The site on this bacterial DnaA N-terminal domain-containing protein poses a mixed chemical problem. Exposed hydrophobic side chains lie among charges of both signs and backbone groups available for hydrogen bonding, so a binder has to cover greasy surface without stranding the polar groups beside it.

Target sequence: MSSESSKGNNPVLWEKLLNELEDKLQLGLLDRLRRVAAYHFEGDILILEPGTDQDREYFKGKAINQTLRLFAEKVAKVEKVRID

The starting design is a helical minibinder of 78 residues: SAYIESLSSPAKRIVIRLLKRRLARLPRYRRKYKAKYRRALRAGDKGKTAMYRAKVIDIEDRMNHVKDKLIEYEEAAD

Predicted complex (target, then binder):
């Protein structure tokens, strides 16, 4: 039973996203996603609550946010990633 | 940013060229260490796996910082 299953509303889709990042060796993004406090899929938006303030700054970077959006779009048909 | 906006157009173009040059070199290093990471992982070498994983993450962080700076300069130049 995965610890990620209790952090948000769709564990299957979340694990699919994490597996794609691992397969493509997006290792820094993967590590920080694994330690989010929460995630939530709402329509075409993925909402993340980062684990630390440092991770929040990381996710708000334009290049990283774009990379995450592209992976989320591919895996989950998400169009936008919002960092809470 | 105010600093970036205060630069002349020629100065901004020089910085953009330098950032593009730096960004062009980094993917080769990332591919090298990703390959080393995959080999170490397959071999079960936990020491090398951890080392190469850290190098890949460091290179990715450097690339992301350069990309963010490039976006800032290009937006200010246009």
């Amino acid at each position: 039973m995965s610890s990620e299953s209790s952090k948000g509303n769709n564990p299957v889709l979340w694990e699919k996203l994490l597996n794609e990042l691992e397969d493509k060796l997006q290792l820094g993004l993967l590590d920080r996603l694994r330690r989010v406090a929460a995630y939530h899929f709402e329509g075409d938006i993925l909402i993340l609550e980062p684990g630390t303030d440092q991770d929040r700054e990381y996710f708000k970077g334009k290049a990283i946010n774009q990379t995450l959006r592209l992976f989320a779009e591919k895996v989950a048909k998400v169009e936008k990633v919002r960092i809470d | 940013s105010a600093y970036i906006e205060s630069l002349s157009s020629p100065a901004k173009r020089i910085v953009i060229r330098l950032l593009k040059r730096r960004l062009a070199r980094l993917p080769r290093y990332r591919r090298k260490y990703k390959a080393k990471y995959r080999r170490a992982l397959r071999a079960g070498d936990k020491g090398k796996t951890a080392m190469y994983r850290a190098k890949v993450i460091d290179i990715e962080d450097r690339m992301n910082h350069v990309k963010d700076k490039l976006i800032e300069y290009e937006e200010a130049a246009d």

At the start, the binder's second helix rests on target L25 and L27. Its third helix runs from target L27, G28, D31 and R32 across to K62, A63 and I64. All structures and binding outcomes described here are computed predictions, not experimental measurements.

## Design 1: E60Q + N64V + K67Q

With E60Q + N64V + K67Q, all in the third helix, the design is more likely to bind, by the model, and becomes the current lead. Binder V64 sits against target I64, where asparagine touched both A63 and I64. Q67 keeps the contact with target A63. Q60 only grazes target Q26, giving up a hydrogen bond to the G28 backbone, and binder D68 loses its bond to the target K62 backbone. Matching valine to isoleucine may outweigh those losses, but no swap can be credited alone.

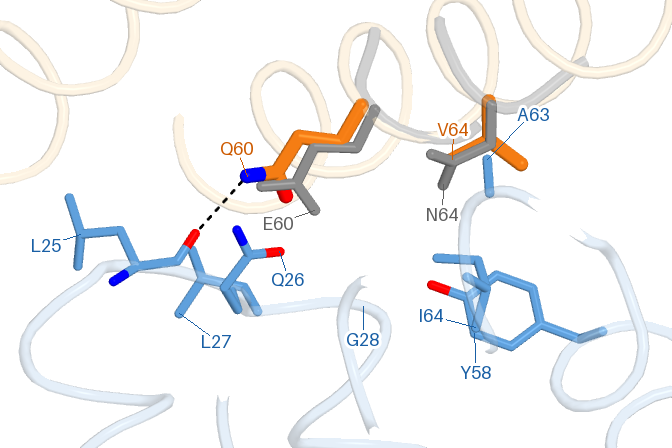
N64V and E60Q near target L25 to G28, A63 and I64, with old side chains gray, new ones orange and target residues blue. Here and below, any dashes link polar atoms that lie close in one sampled model; only those that persist from model to model count as bonds in the text.

## Design 2: Q60N + D68L + I71Q

The model rates Q60N + D68L + I71Q far less likely to bind than the current lead. It cannot place this binder reliably, so the new contacts are unknown. Leucine's side chain cannot reproduce the hydrogen bond from binder D68 to the target A63 backbone, which is one possible cause.

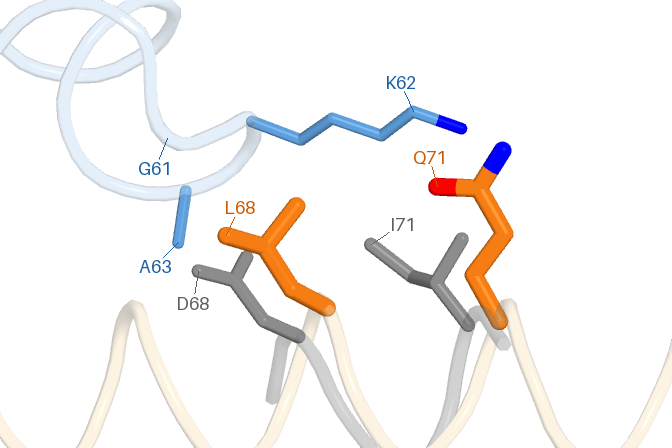
D68L and I71Q laid onto the earlier design's pose, beside target G61, K62 and A63.

## Design 3: R53P

R53P makes predicted binding far less likely. Binder R53, in the third helix, lies against target L27 and forms a salt bridge with D31, although target R34 puts another positive charge nearby. Proline removes the charge and tends to break helices, and either effect could explain why no dependable complex emerges.

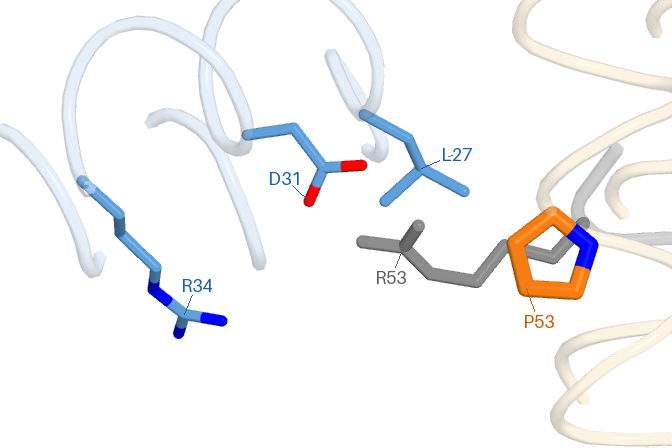
R53P with target L27, D31 and R34.

## Design 4: D68N

After D68N, the model finds the design more likely to bind, and the swap is carried forward. Aspartate at this third-helix position bonded to the backbone of target A63. Asparagine hydrogen-bonds to the backbone at both K62 and A63 and also touches target G61. A neutral amide can donate as well as accept hydrogen bonds, which probably suits exposed backbone better than a carboxylate does.

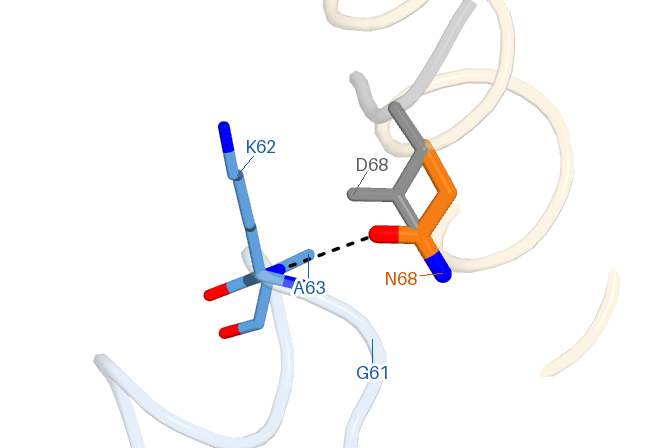
D68N beside target G61, K62 and A63.

## Design 5: I14A + R53K + E72D

I14A + R53K + E72D comes out less likely to bind in the model. Binder K53 retains both the contact with target L27 and the salt bridge to D31. Binder position 14 has no stable target contact before or after, D72 just brushes target K62, and binder K34 gains a hydrogen bond to the target K24 backbone. These contacts do not explain the decline.

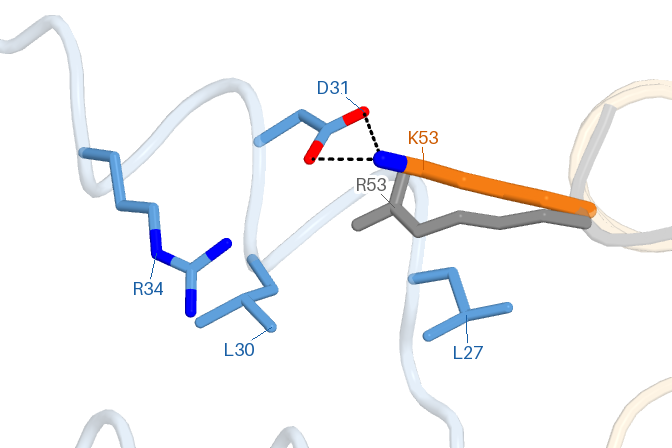
R53K with target L27, L30, D31 and R34.

## Design 6: R53G

With R53G, binding is predicted to be much less likely. Glycine loses the salt bridge to target D31 and scarcely reaches L27, and a new bond from binder K34 to the target K24 backbone does not compensate. The missing side chain is a plausible cause, though glycine may also loosen the helix.

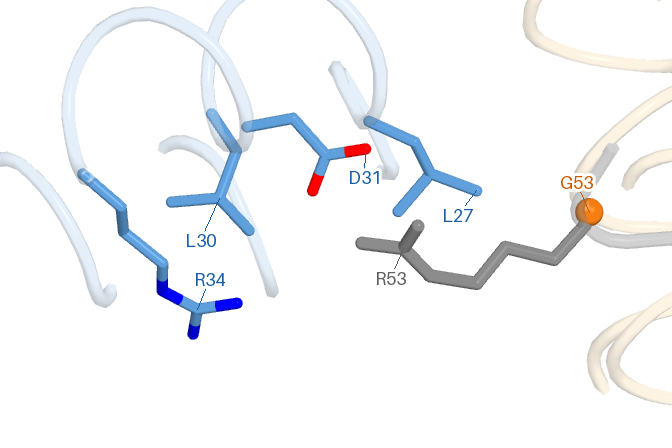
R53G near target L27, D31 and R34.

## Design 7: V56A

V56A leaves the design far less likely to bind, by the model. Valine in the third helix rests on target L27, while alanine makes no lasting contact. Binder Q60 also loses the hydrogen bond it makes to the target L25 backbone in the current lead, and binder K34 gains one there. The large cost of such a small trim suggests that close hydrophobic packing around L27 matters.

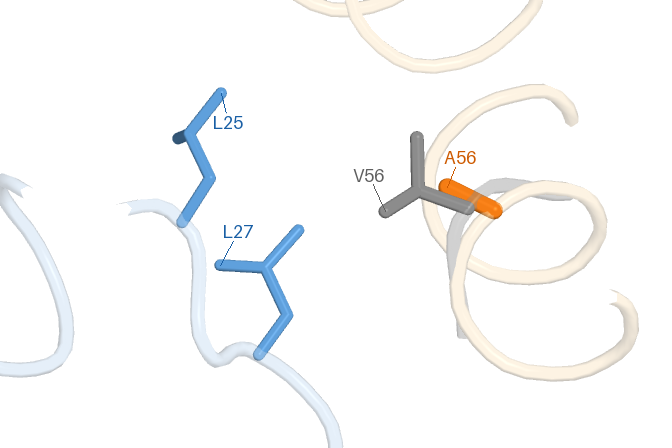
V56A beside target L25 and L27.

## Design 8: K34R + R53S + Q67H

Combining K34R + R53S + Q67H sharply lowers the modelled likelihood of binding. In the current lead, binder K34 touches target L25 and Q67 touches target A63, but the variant has no trustworthy placement to compare. Serine cannot form the salt bridge to target D31, which fits the other results at position 53, although all three swaps may contribute.

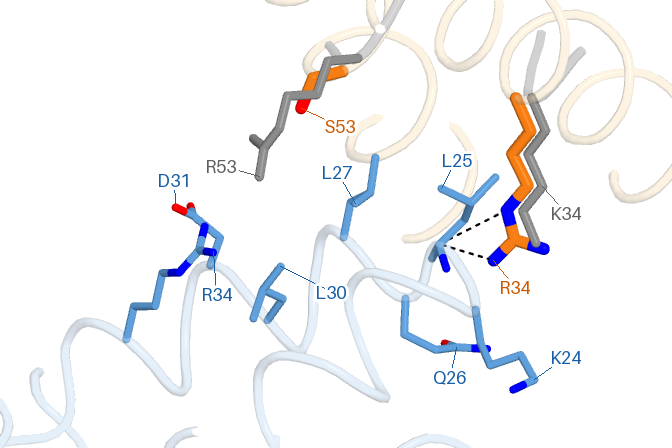
Binder swaps K34R and R53S with target K24 to L27, D31 and R34.

## Design 9: V64P

The V64P design is far less likely to bind, according to the model, and its position on the target is uncertain. Binder V64 normally meets target I64. Proline is also nonpolar, but it lacks the backbone NH that a helix needs, so distortion of the third helix is a reasonable explanation.

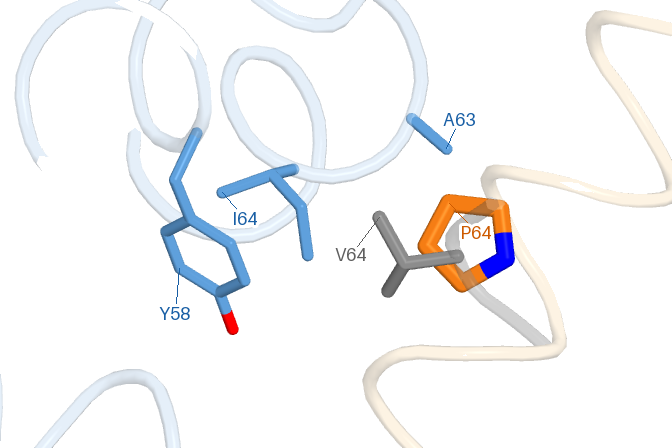
V64P near target Y58, A63 and I64.

## Design 10: R53L

For R53L, the model judges binding far less likely and settles on no clear arrangement. Leucine favors helices and could in principle cover target L27, but it cannot pair with D31. This suggests that position 53 needs a long, positively charged side chain, beyond helix stability and hydrophobic bulk.

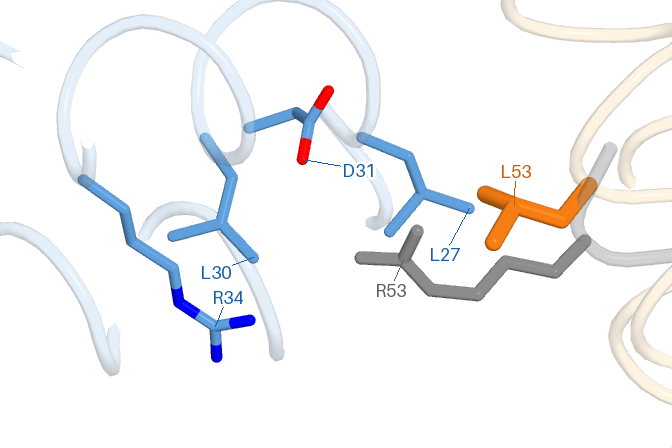
R53L with target L27, L30, D31 and R34.

## Design 11: E75R

E75R makes the design less likely to bind, by the model. Near the end of the third helix, glutamate forms a salt bridge with target K62, whereas arginine brings a positive charge up to that lysine. Trading attraction for repulsion probably accounts for the drop.

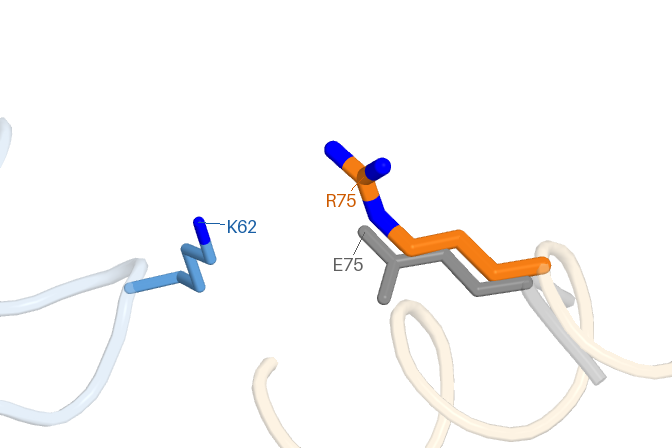
E75R beside target K62.

## Design 12: K34L + D61Y + V64R

Predicted binding becomes far less likely with K34L + D61Y + V64R, and no reliable contacts can be read. The swaps alter a residue touching target L25, remove the acid paired with target R32, and put a long cation where valine met target I64. Their separate costs are unknown.

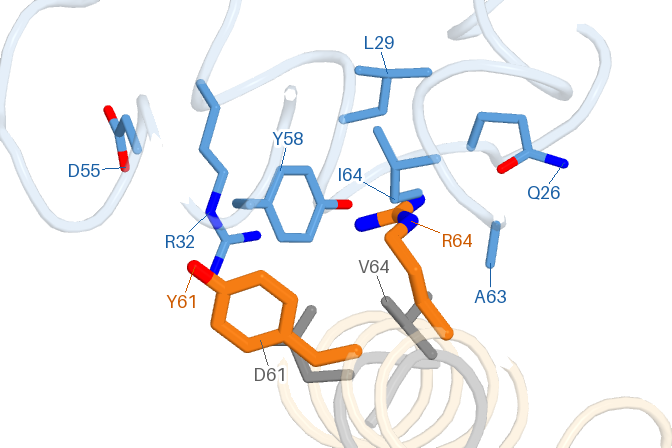
D61Y and V64R laid onto the earlier design's pose, near target R32, Y58, A63 and I64.

## Design 13: V56W + N68W + E75D

V56W + N68W + E75D is much less likely to bind in the model, which finds no convincing fit. Tryptophans may be too bulky where binder V56 meets target L27 and N68 meets the target backbone, and the shorter D75 may reach target K62 less easily. Any of these could contribute.

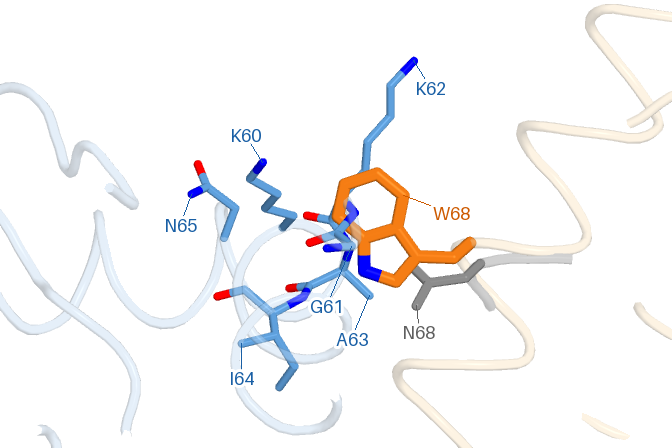
N68W laid onto the earlier design's pose, beside target K60 to N65.

## Design 14: R38E + R53I + I57V

The swaps R38E + R53I + I57V make binding far less likely, by the model, and leave the complex poorly defined. Isoleucine at 53 forfeits the salt bridge to target D31, as earlier uncharged replacements did. That makes it hard to judge the charge reversal beside target L25 or the smaller side chain over target L27 and G28.

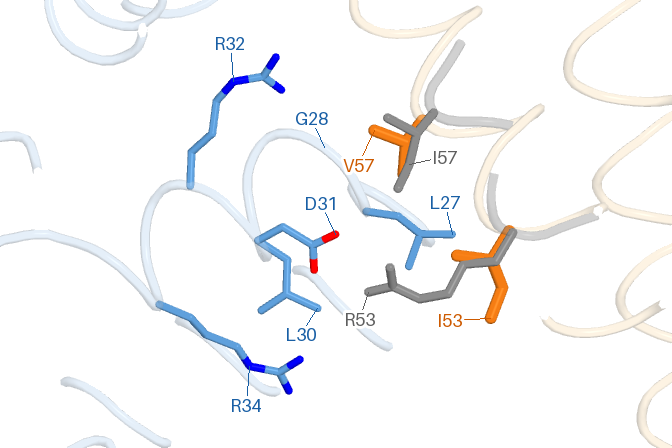
R53I and I57V laid onto the earlier design's pose, with target L27, G28 and D31.

## Design 15: I57Y

With I57Y alone, the model considers the design far less likely to bind. Binder I57, in the third helix, fits against target L27 and G28, where glycine allows a close approach. A tyrosine ring may not fit that space, though the predicted placement is too uncertain to show a clash.

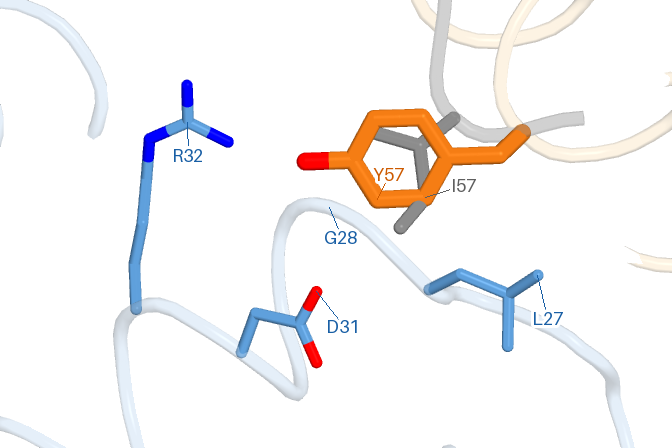
I57Y near target L27, G28, D31 and R32.

## Design 16: R38W

R38W lowers the predicted likelihood of binding. From the second helix, both arginine and tryptophan lie against target L25, so the contacts offer no clear reason. The larger hydrophobic surface finds no additional partner.

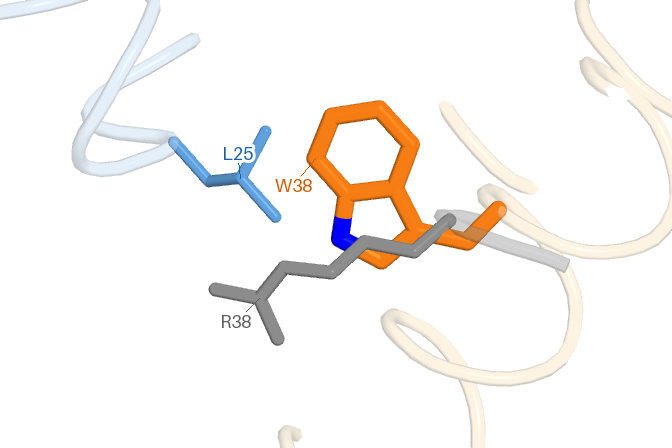
R38W beside target L25.

## Design 17: R30L

R30L yields a design that is more likely to bind, by the model, and it becomes the current lead. Neither residue at this second-helix position makes a stable target contact. Elsewhere, binder Q60 gains a hydrogen bond to the target G28 backbone. The effect appears indirect, perhaps through less charge repulsion within a very basic helix.

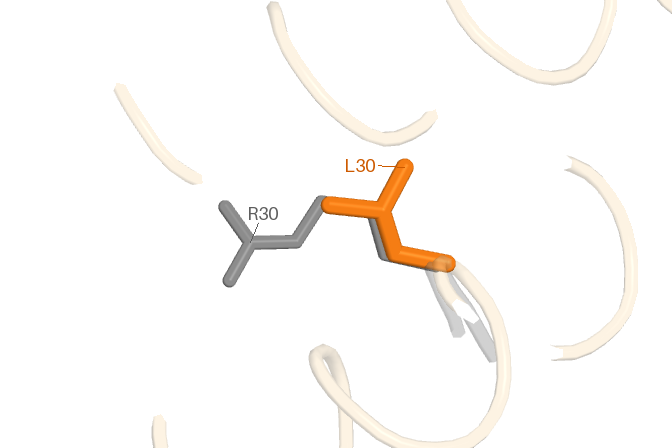
R30L, with no target residue close enough to be drawn.

## Design 18: D61N

The model finds D61N less likely to bind than the current lead. Aspartate in the third helix forms a salt bridge with target R32, while asparagine only skims R32 and Y58. Binder K34 gains a bond to the target K24 backbone, but the lost charge pair appears to matter more. The same substitution helps at position 68, where the partner is backbone instead of a cation.

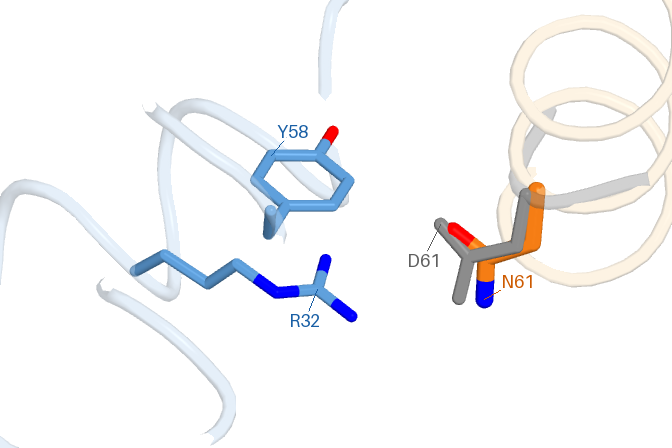
D61N with target R32 and Y58.

## What the target wants

The best design carries R30L + E60Q + N64V + K67Q + D68N. By the model, it is far more likely to bind than the starting design, and its interface is predicted with confidence.

Its sequence: SAYIESLSSPAKRIVIRLLKRRLARLPRYLRKYKAKYRRALRAGDKGKTAMYRAKVIDIQDRMVHVQNKLIEYEEAAD

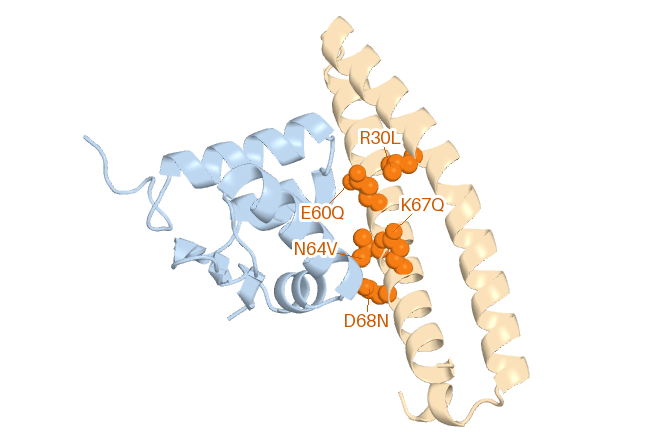
The final complex, with the target pale blue, the binder pale orange and side chains that differ from the start as orange spheres.

The predictions favor compact hydrophobic side chains around target L27 and G28, supplied by binder V56 and I57. Shrinking the first to alanine or enlarging the second to tyrosine is very costly. Binder K34, Y37 and R38 cover target L25, while V64, Q67 and I71 meet target I64, A63 and K62, respectively.

Opposite exposed backbone, the predictions favor neutral amides. Binder N68 bonds to target K62 and A63, and Q60 to target L25, L27 and G28, although only the benefit of N68 is isolated. Opposite charged side chains, they favor complementary charges: binder R53 for target D31, D61 for target R32, and E75 for target K62. Position 53 looks especially sensitive, since every design without a positive charge there fares far worse.

Away from the interface, the model prefers leucine to arginine at binder position 30. Its results argue against proline in the third helix, large aromatics in place of existing contact residues, and neutralizing or reversing the paired charges.